# Reading a nanobody interface on a RimI-like acetylase

The surface covered by this nanobody combines helices, strands and loops of its target, a ribosomal protein S18 acetylase RimI-like enzyme from Actinomycetes. All structures and binding effects here are computed by a predictive model, not measured.

Target sequence: METTPAAAPPLRLVPMTDEEYAPRRAAMIEAHAQGVAAAGGLPVDETRQASERQSDELLPQGVQTPDMLLFLGMVAEQSVGWLWIGLPRTPDRPEMAWIYYVAVDPGHRAKGYGRALLLAAERELTRRGVPRLGLNVYGHNTVAIGLYQSLGFEVTAQQMAKPLPEA

Starting nanobody: DVQLQESGGGSVQAGGSLTLSCTASGLGVGFQRMGWYRQAPGKERELIATIFGRRVINYKDSVQGRFIITRDNTGDNTKSTVTLQMNRLKPEDTAVYYCNTENLWGPRQTWGQGTRVTVSS

Computed backbone of the complex, before any changes:
């Protein structure tokens, strides 16, 4: 029995090197700072500095930081995106890994790679015996929210706000 | 590392008011989500109010309309003071109140030492 067409190569997670992380760091910090600024009604320039400092505190040894997994997503020999996962380490969430960042590379978007990255991460964490995976997503990021819900992520907490009429 | 200090607790008669204060110190702490939890004797710790930035505020239903959370940051955002004004206090508000903040990237949380509030009937 013969299959036609051939299946696309599966997405593989490959550990990043420092040389691969370095050119991606600035875009990650910018994306995070924009989300914080939008969600909090804050100046982005100030949040960028805070986002950068706190990411450096989380990755004091870069890609070799213990309990931090930074992966390229590879399809065949081509990088299509990357992600940063923290293994469970916080006392108040002791069995939950955390997605700190996930991105599809420019030029590869809208091809299902965001879903493929997350599914590959789930397989890797399952292989490691991790029972839960969490993340934070801001309410304005409706595309990401839709993706996460389609993968079975459930809301565990929400912050909501409304403007009040001007006097 | 972020450090938190709560103050302002004490004893008050039902219907009275108290103001709790929480001062957070650390790099970027002025941008972090901050909140108040409380734990009554024999109960689990419960979230009662949060503030993110200056305007994204949430309250638990049981304190809505009675408690007001506000925030004042230093200009360099290395120090943030969050205030919980508690009005029309009821005996069921008796608890230890904890200030909390969460790293911008998550999921790490930092807790204050707690401040006791006692409301007499």

Numbering is sequential along each chain, with no antibody scheme applied. Residues are the nanobody's unless marked as the target's. Each design is built on and compared with the template, the best design so far.

## Design 1

What do F52->D and N58->T do in CDR2?

Prediction: The modelled interaction gets weaker. F52 lies against target V36, A39, G40 and Y138, whereas aspartate hydrogen-bonds to target Q159. T58 loses the asparagine's contacts with target Q159 and M160, and the nanobody moves. Uncovering a largely nonpolar patch is a plausible cost, though either substitution could be responsible.

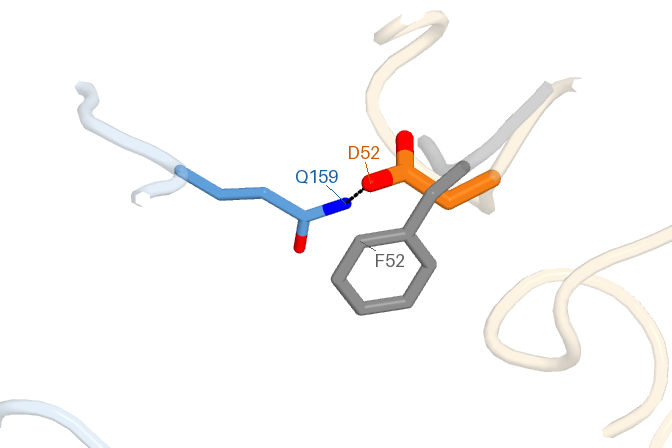
F52->D near target Q159, with the old binder overlaid on the new pose; in close-ups, old side chains are gray, new ones orange and target residues blue. Here and below, any dashes link polar atoms that lie close in one sampled model; the text counts only contacts that most of the models share.

## Design 2

How does R33->G in CDR1 fare together with F52->N and N58->M?

Prediction: The design ranks worse. None of the new residues keeps a stable hold on the target, and the nanobody settles differently. R33 only grazes target Q159 in the template, so the lost CDR2 contacts seem the likelier cause.

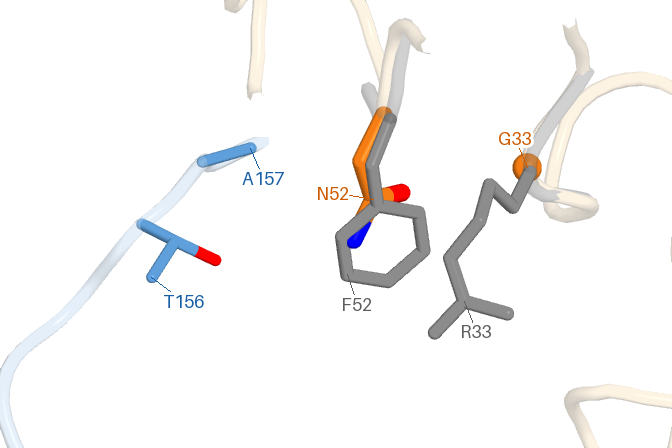
F52->N and R33->G with target T156 and A157, the old binder overlaid on the new pose.

## Design 3

What follows from F31->L in CDR1?

Prediction: Predicted binding is improved, and L31 enters the template. Leucine keeps the ring's contacts with target L42, E46 and T47 but not A50. Elsewhere, V56 meets target G40 and framework N77 hydrogen-bonds to target E46, while E102 and P107 release target R93. The smaller hydrophobic side chain may let its neighbours sit closer.

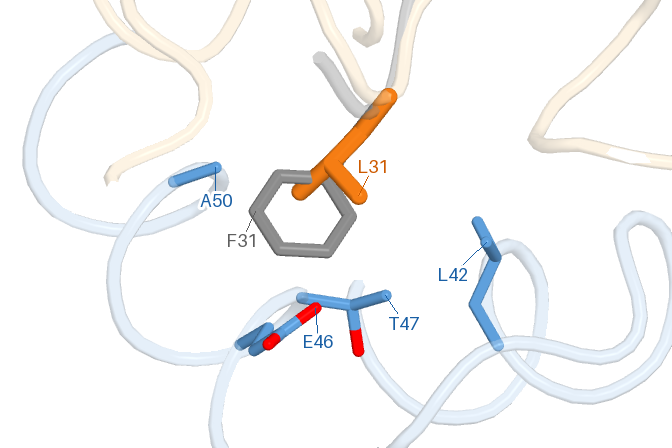
F31->L beside target L42, E46, T47 and A50.

## Design 4

How do E102->R and N103->D affect CDR3?

Prediction: The design is predicted to bind far more weakly. Position 102 has no lasting contact before or after, while D103 loses the asparagine's hydrogen bond to target Q54. The nanobody shifts, also breaking bonds from L27 and Q32 to target Q54 and from W105 to target S51. Aspartate cannot donate a hydrogen bond as asparagine does, which may contribute.

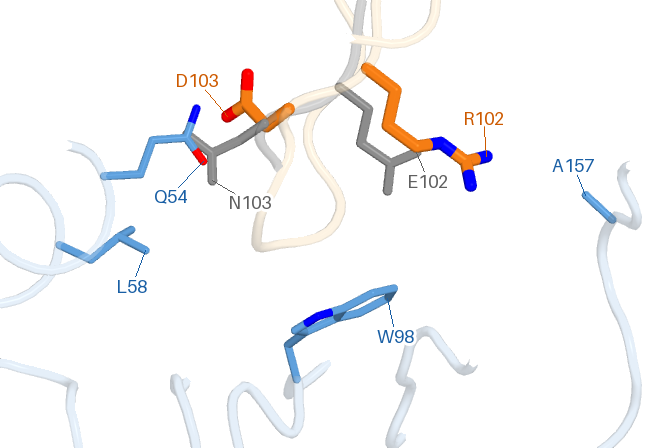
N103->D and E102->R with target Q54, L58, W98 and A157.

## Design 5

What happens with L104->F in CDR3?

Prediction: Predicted binding is sharply reduced. Leucine nestles among target V36, A50 and Q54. Phenylalanine keeps the backbone hydrogen bonds to target H32 and Q54, but its ring lies against target H32, V36, T47 and A50. L27 and N103 lose their bonds to target Q54, suggesting that the ring is a poor fit for this space.

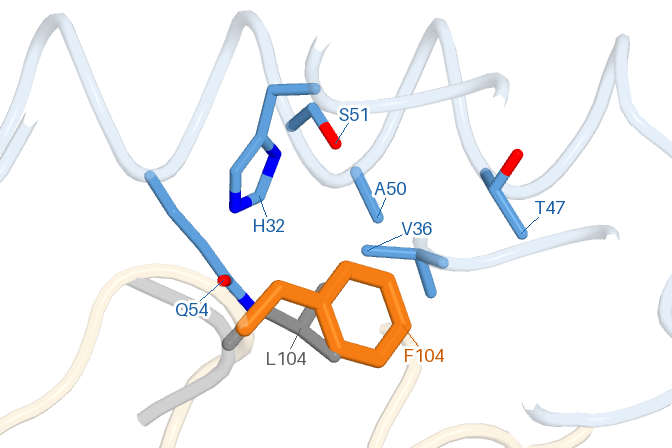
L104->F among target H32, V36, T47, A50, S51 and Q54.

## Design 6

What is the effect of G53->S, R54->G and N58->T in CDR2?

Prediction: The set is predicted to destabilize the complex. S53 gains a hydrogen bond to the backbone of target G40 and touches target L42. Positions 54 and 58 give up only faint contacts, and L27 leaves target R53. These changes do not clearly explain the outcome.

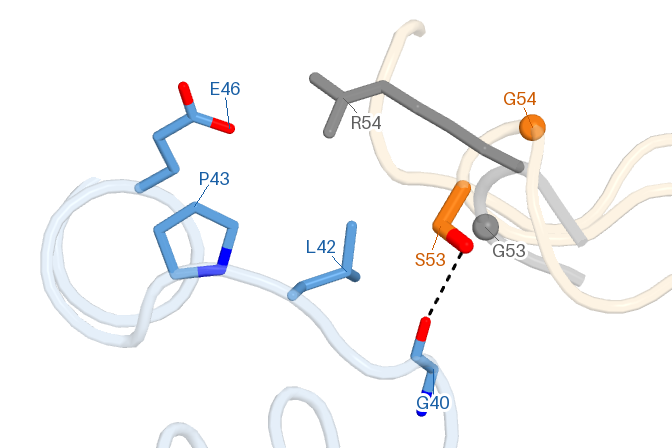
G53->S and R54->G near target G40, L42, P43 and E46.

## Design 7

How does G53->L fare alone?

Prediction: It ranks worse. Glycine sits lightly by target G40 and L42, but leucine meets target Q158 and Q159 in an altered pose. L31 leaves target L42, and R33 approaches the like-charged target R93. There may be little room for a side chain at 53 in the template's arrangement.

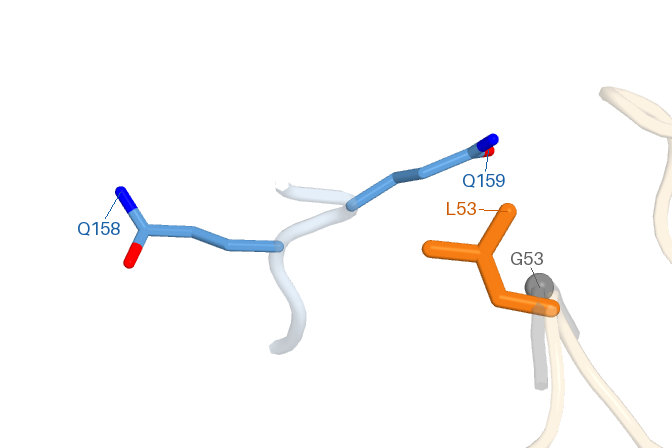
G53->L with target Q158 and Q159, the old binder overlaid on the new pose.

## Design 8

What does N58->R do?

Prediction: The modelled interaction weakens. Asparagine brushes target Q159 and M160, whereas arginine finds no regular partner. R33 and T50 also lose contacts with target Q159, so asparagine may help position CDR2 against this strand-adjacent stretch of the target.

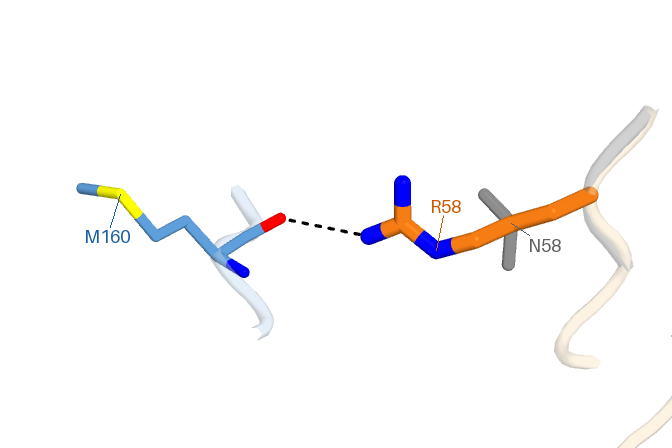
N58->R near target M160, the old binder overlaid on the new pose.

## Design 9

What comes of pairing F52->I with L104->V?

Prediction: The pair ranks far worse. The model cannot place the nanobody reliably, so new contacts are unknown. Both original residues touch target V36, and smaller, beta-branched replacements may cover that area poorly despite being hydrophobic.

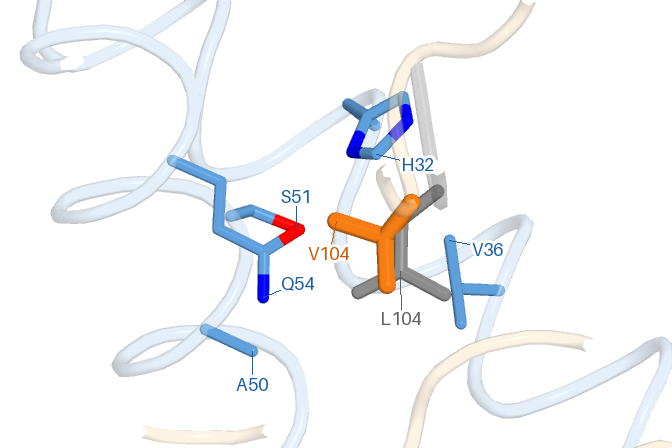
L104->V with target H32, V36, A50, S51 and Q54.

## Design 10

How do I57->T in CDR2 and R108->K in CDR3 affect the complex?

Prediction: Predicted binding is essentially unchanged, and the template stays. Neither original residue holds the target consistently. T57 just reaches target M160 and K108 skims target T90, as might be expected of peripheral positions.

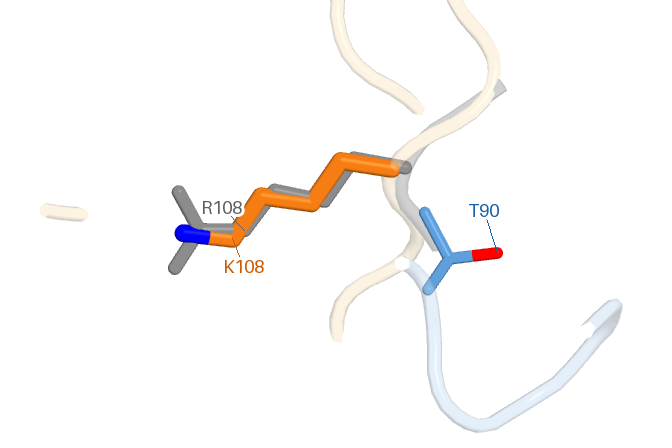
R108->K near target T90.

## Design 11

What happens when R33->G, N58->Y and L104->G are combined?

Prediction: The design is predicted to bind much more weakly, and its placement is uncertain. Glycines remove the side chain that R33 offers target Q159 and the one L104 sets against target V36, A50 and Q54. An emptied space at 104 is a plausible cause, but the substitutions cannot be separated.

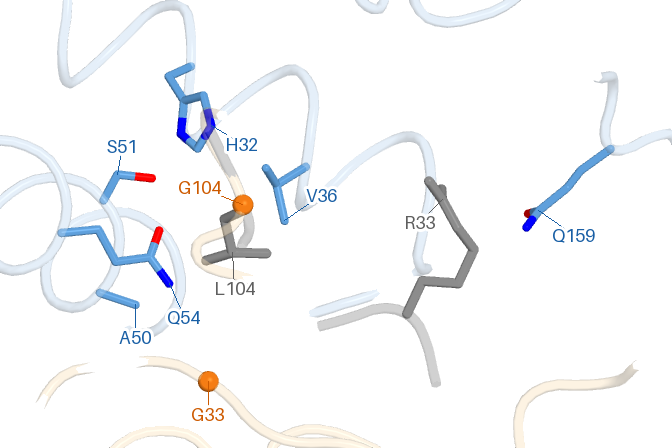
L104->G and R33->G with target H32, V36, A50, S51, Q54 and Q159.

## Design 12

How does CDR1 respond to L27->E, L31->R and Q32->W?

Prediction: Predicted binding is greatly reduced, with no dependable model of the complex. In the template, L27 touches target R53 and E57, L31 touches target L42, E46 and T47, and Q32 hydrogen-bonds to target Q54. Charged replacements for the leucines and a bulky ring at 32 could each disturb this face.

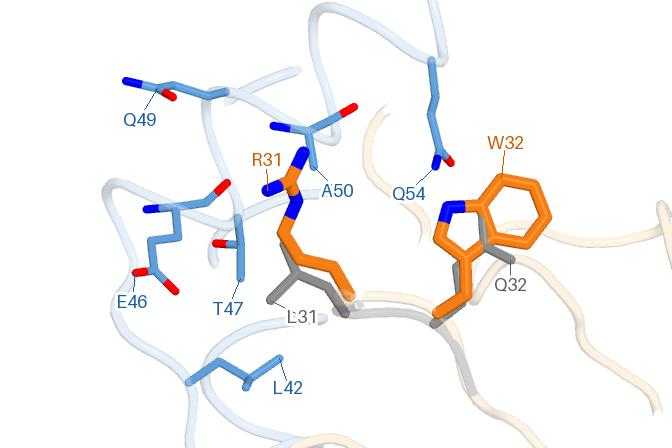
L31->R and Q32->W overlaid on the earlier design's pose, with target L42, E46, T47, Q49, A50 and Q54.

## Design 13

What does R33->P do alone?

Prediction: It ranks about level with the template, which is retained. Proline gives up the arginine's hydrogen bond and packing with target Q159, and L27 loses its backbone bond to target Q54. P107 gains contact with target R93, perhaps offsetting these losses.

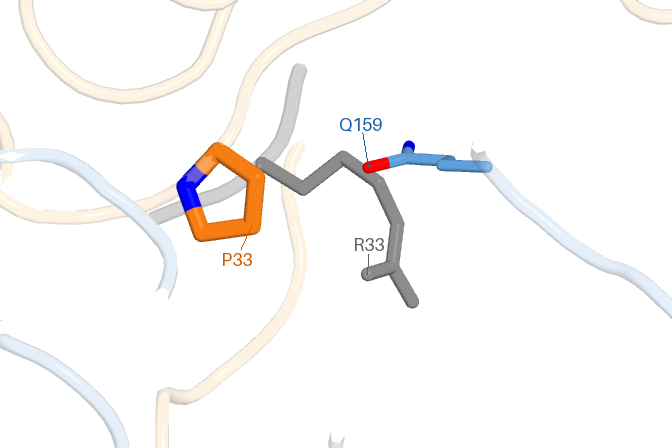
R33->P near target Q159.

## Design 14

What if G28->N accompanies R33->P in CDR1?

Prediction: The design is predicted to bind more tightly, and both substitutions join the template. Glycine only skims target A50 and Q54, while asparagine rests against target A50. P33 again makes no lasting contact, and E102 and P107 re-engage target R93. Since R33->P alone is neutral, the gain probably comes from N28, at least alongside proline.

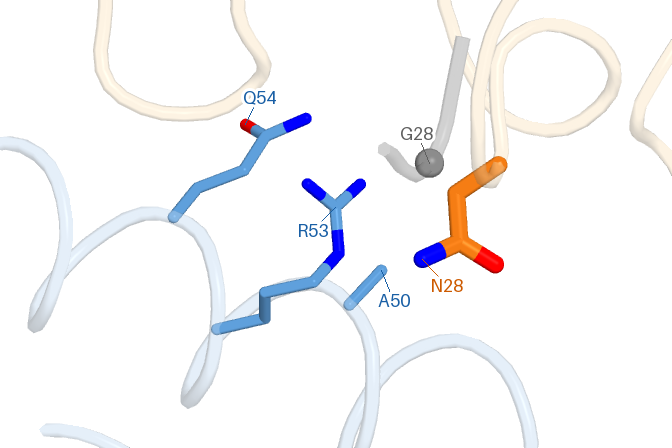
G28->N beside target A50, R53 and Q54.

## Design 15

How does E102->R fare alone?

Prediction: It is predicted to destabilize the complex. In this template, glutamate forms a salt bridge with target R93. Arginine cannot, and only grazes target N136, while P107 also leaves target R93. Losing these contacts without compensation is the likely cost.

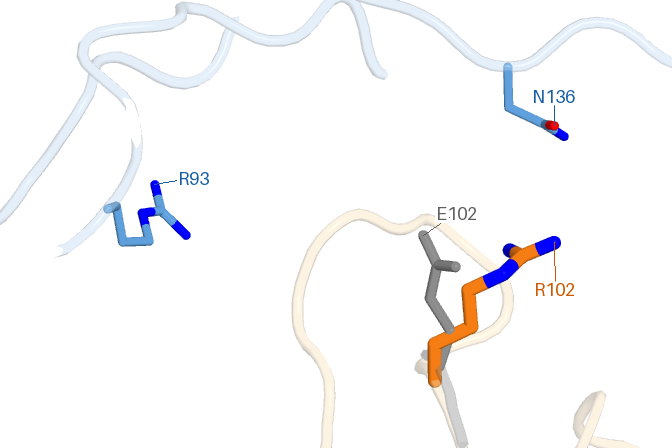
E102->R with target R93 and N136.

## Design 16

What results from N28->Y, E102->R and N103->A together?

Prediction: The modelled interaction gets stronger, and all three are kept. Tyrosine extends the contact at 28 from target A50 to target Q49 and R53, laying a broad ring against the helix. R102 trades the salt bridge for a faint touch on target A157, and A103 drops light contacts with target Q54 and L58.

W105 gains a hydrogen bond to the backbone of target Y100 and loses that to target S51, while Q32 and L104 lose bonds to target Q54. As E102->R alone ranks worse, Y28, A103 or the combination presumably outweighs its cost.

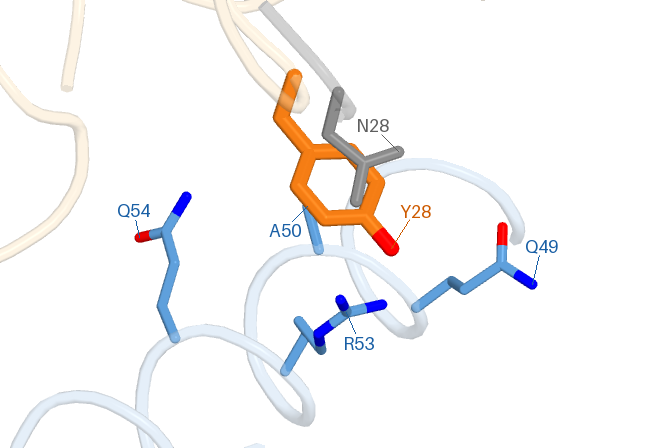
N28->Y beside target Q49, A50, R53 and Q54.

## The final template

Design 16 ranks best overall, far above the start, and its predicted interface is confident. It carries G28->Y, F31->L, R33->P, E102->R and N103->A.

Final nanobody: DVQLQESGGGSVQAGGSLTLSCTASGLYVGLQPMGWYRQAPGKERELIATIFGRRVINYKDSVQGRFIITRDNTGDNTKSTVTLQMNRLKPEDTAVYYCNTRALWGPRQTWGQGTRVTVSS

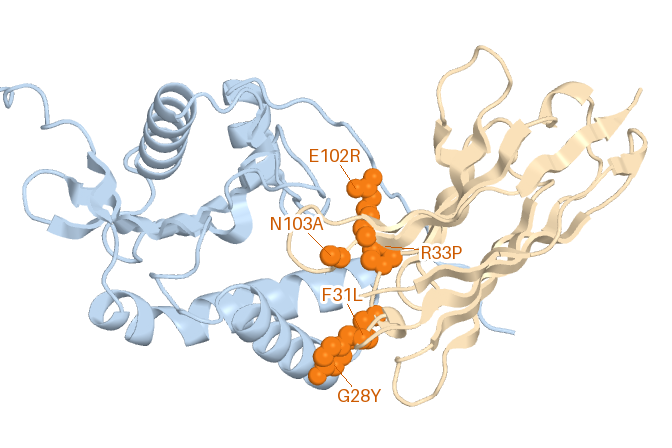
The final complex, with the target pale blue, the binder pale orange and side chains that differ from the start as orange spheres.

## What the predictions favor

The predictions favor a largely hydrophobic and aromatic interface. In CDR3, W105 sits among target M28, H32, S51, S55, L58, W84 and Y100, and P107 meets target R93, W98 and Y100. Neither is varied, so their importance is inferred from contacts. Leucine is preferred at 104, against target V36 and Q54.

In CDR1, the favored arrangement has L27 against target R53, Y28 along target Q49, A50 and R53, and leucine rather than phenylalanine at 31, by target L42 and E46. In CDR2, it keeps aromatic F52 over target V36, A39, G40 and Y138, glycine at 53, and N58 by target Q159 and M160.

Positions 33, 57 and 108 tolerate some change. The predictions argue against phenylalanine at 104, leucine at 53, arginine at 58, and reversing the charge at 102 on its own. With less certainty, since they appear only in combinations, they also disfavor shrinking 104, replacing F52, aspartate at 103, and charges at 27 and 31.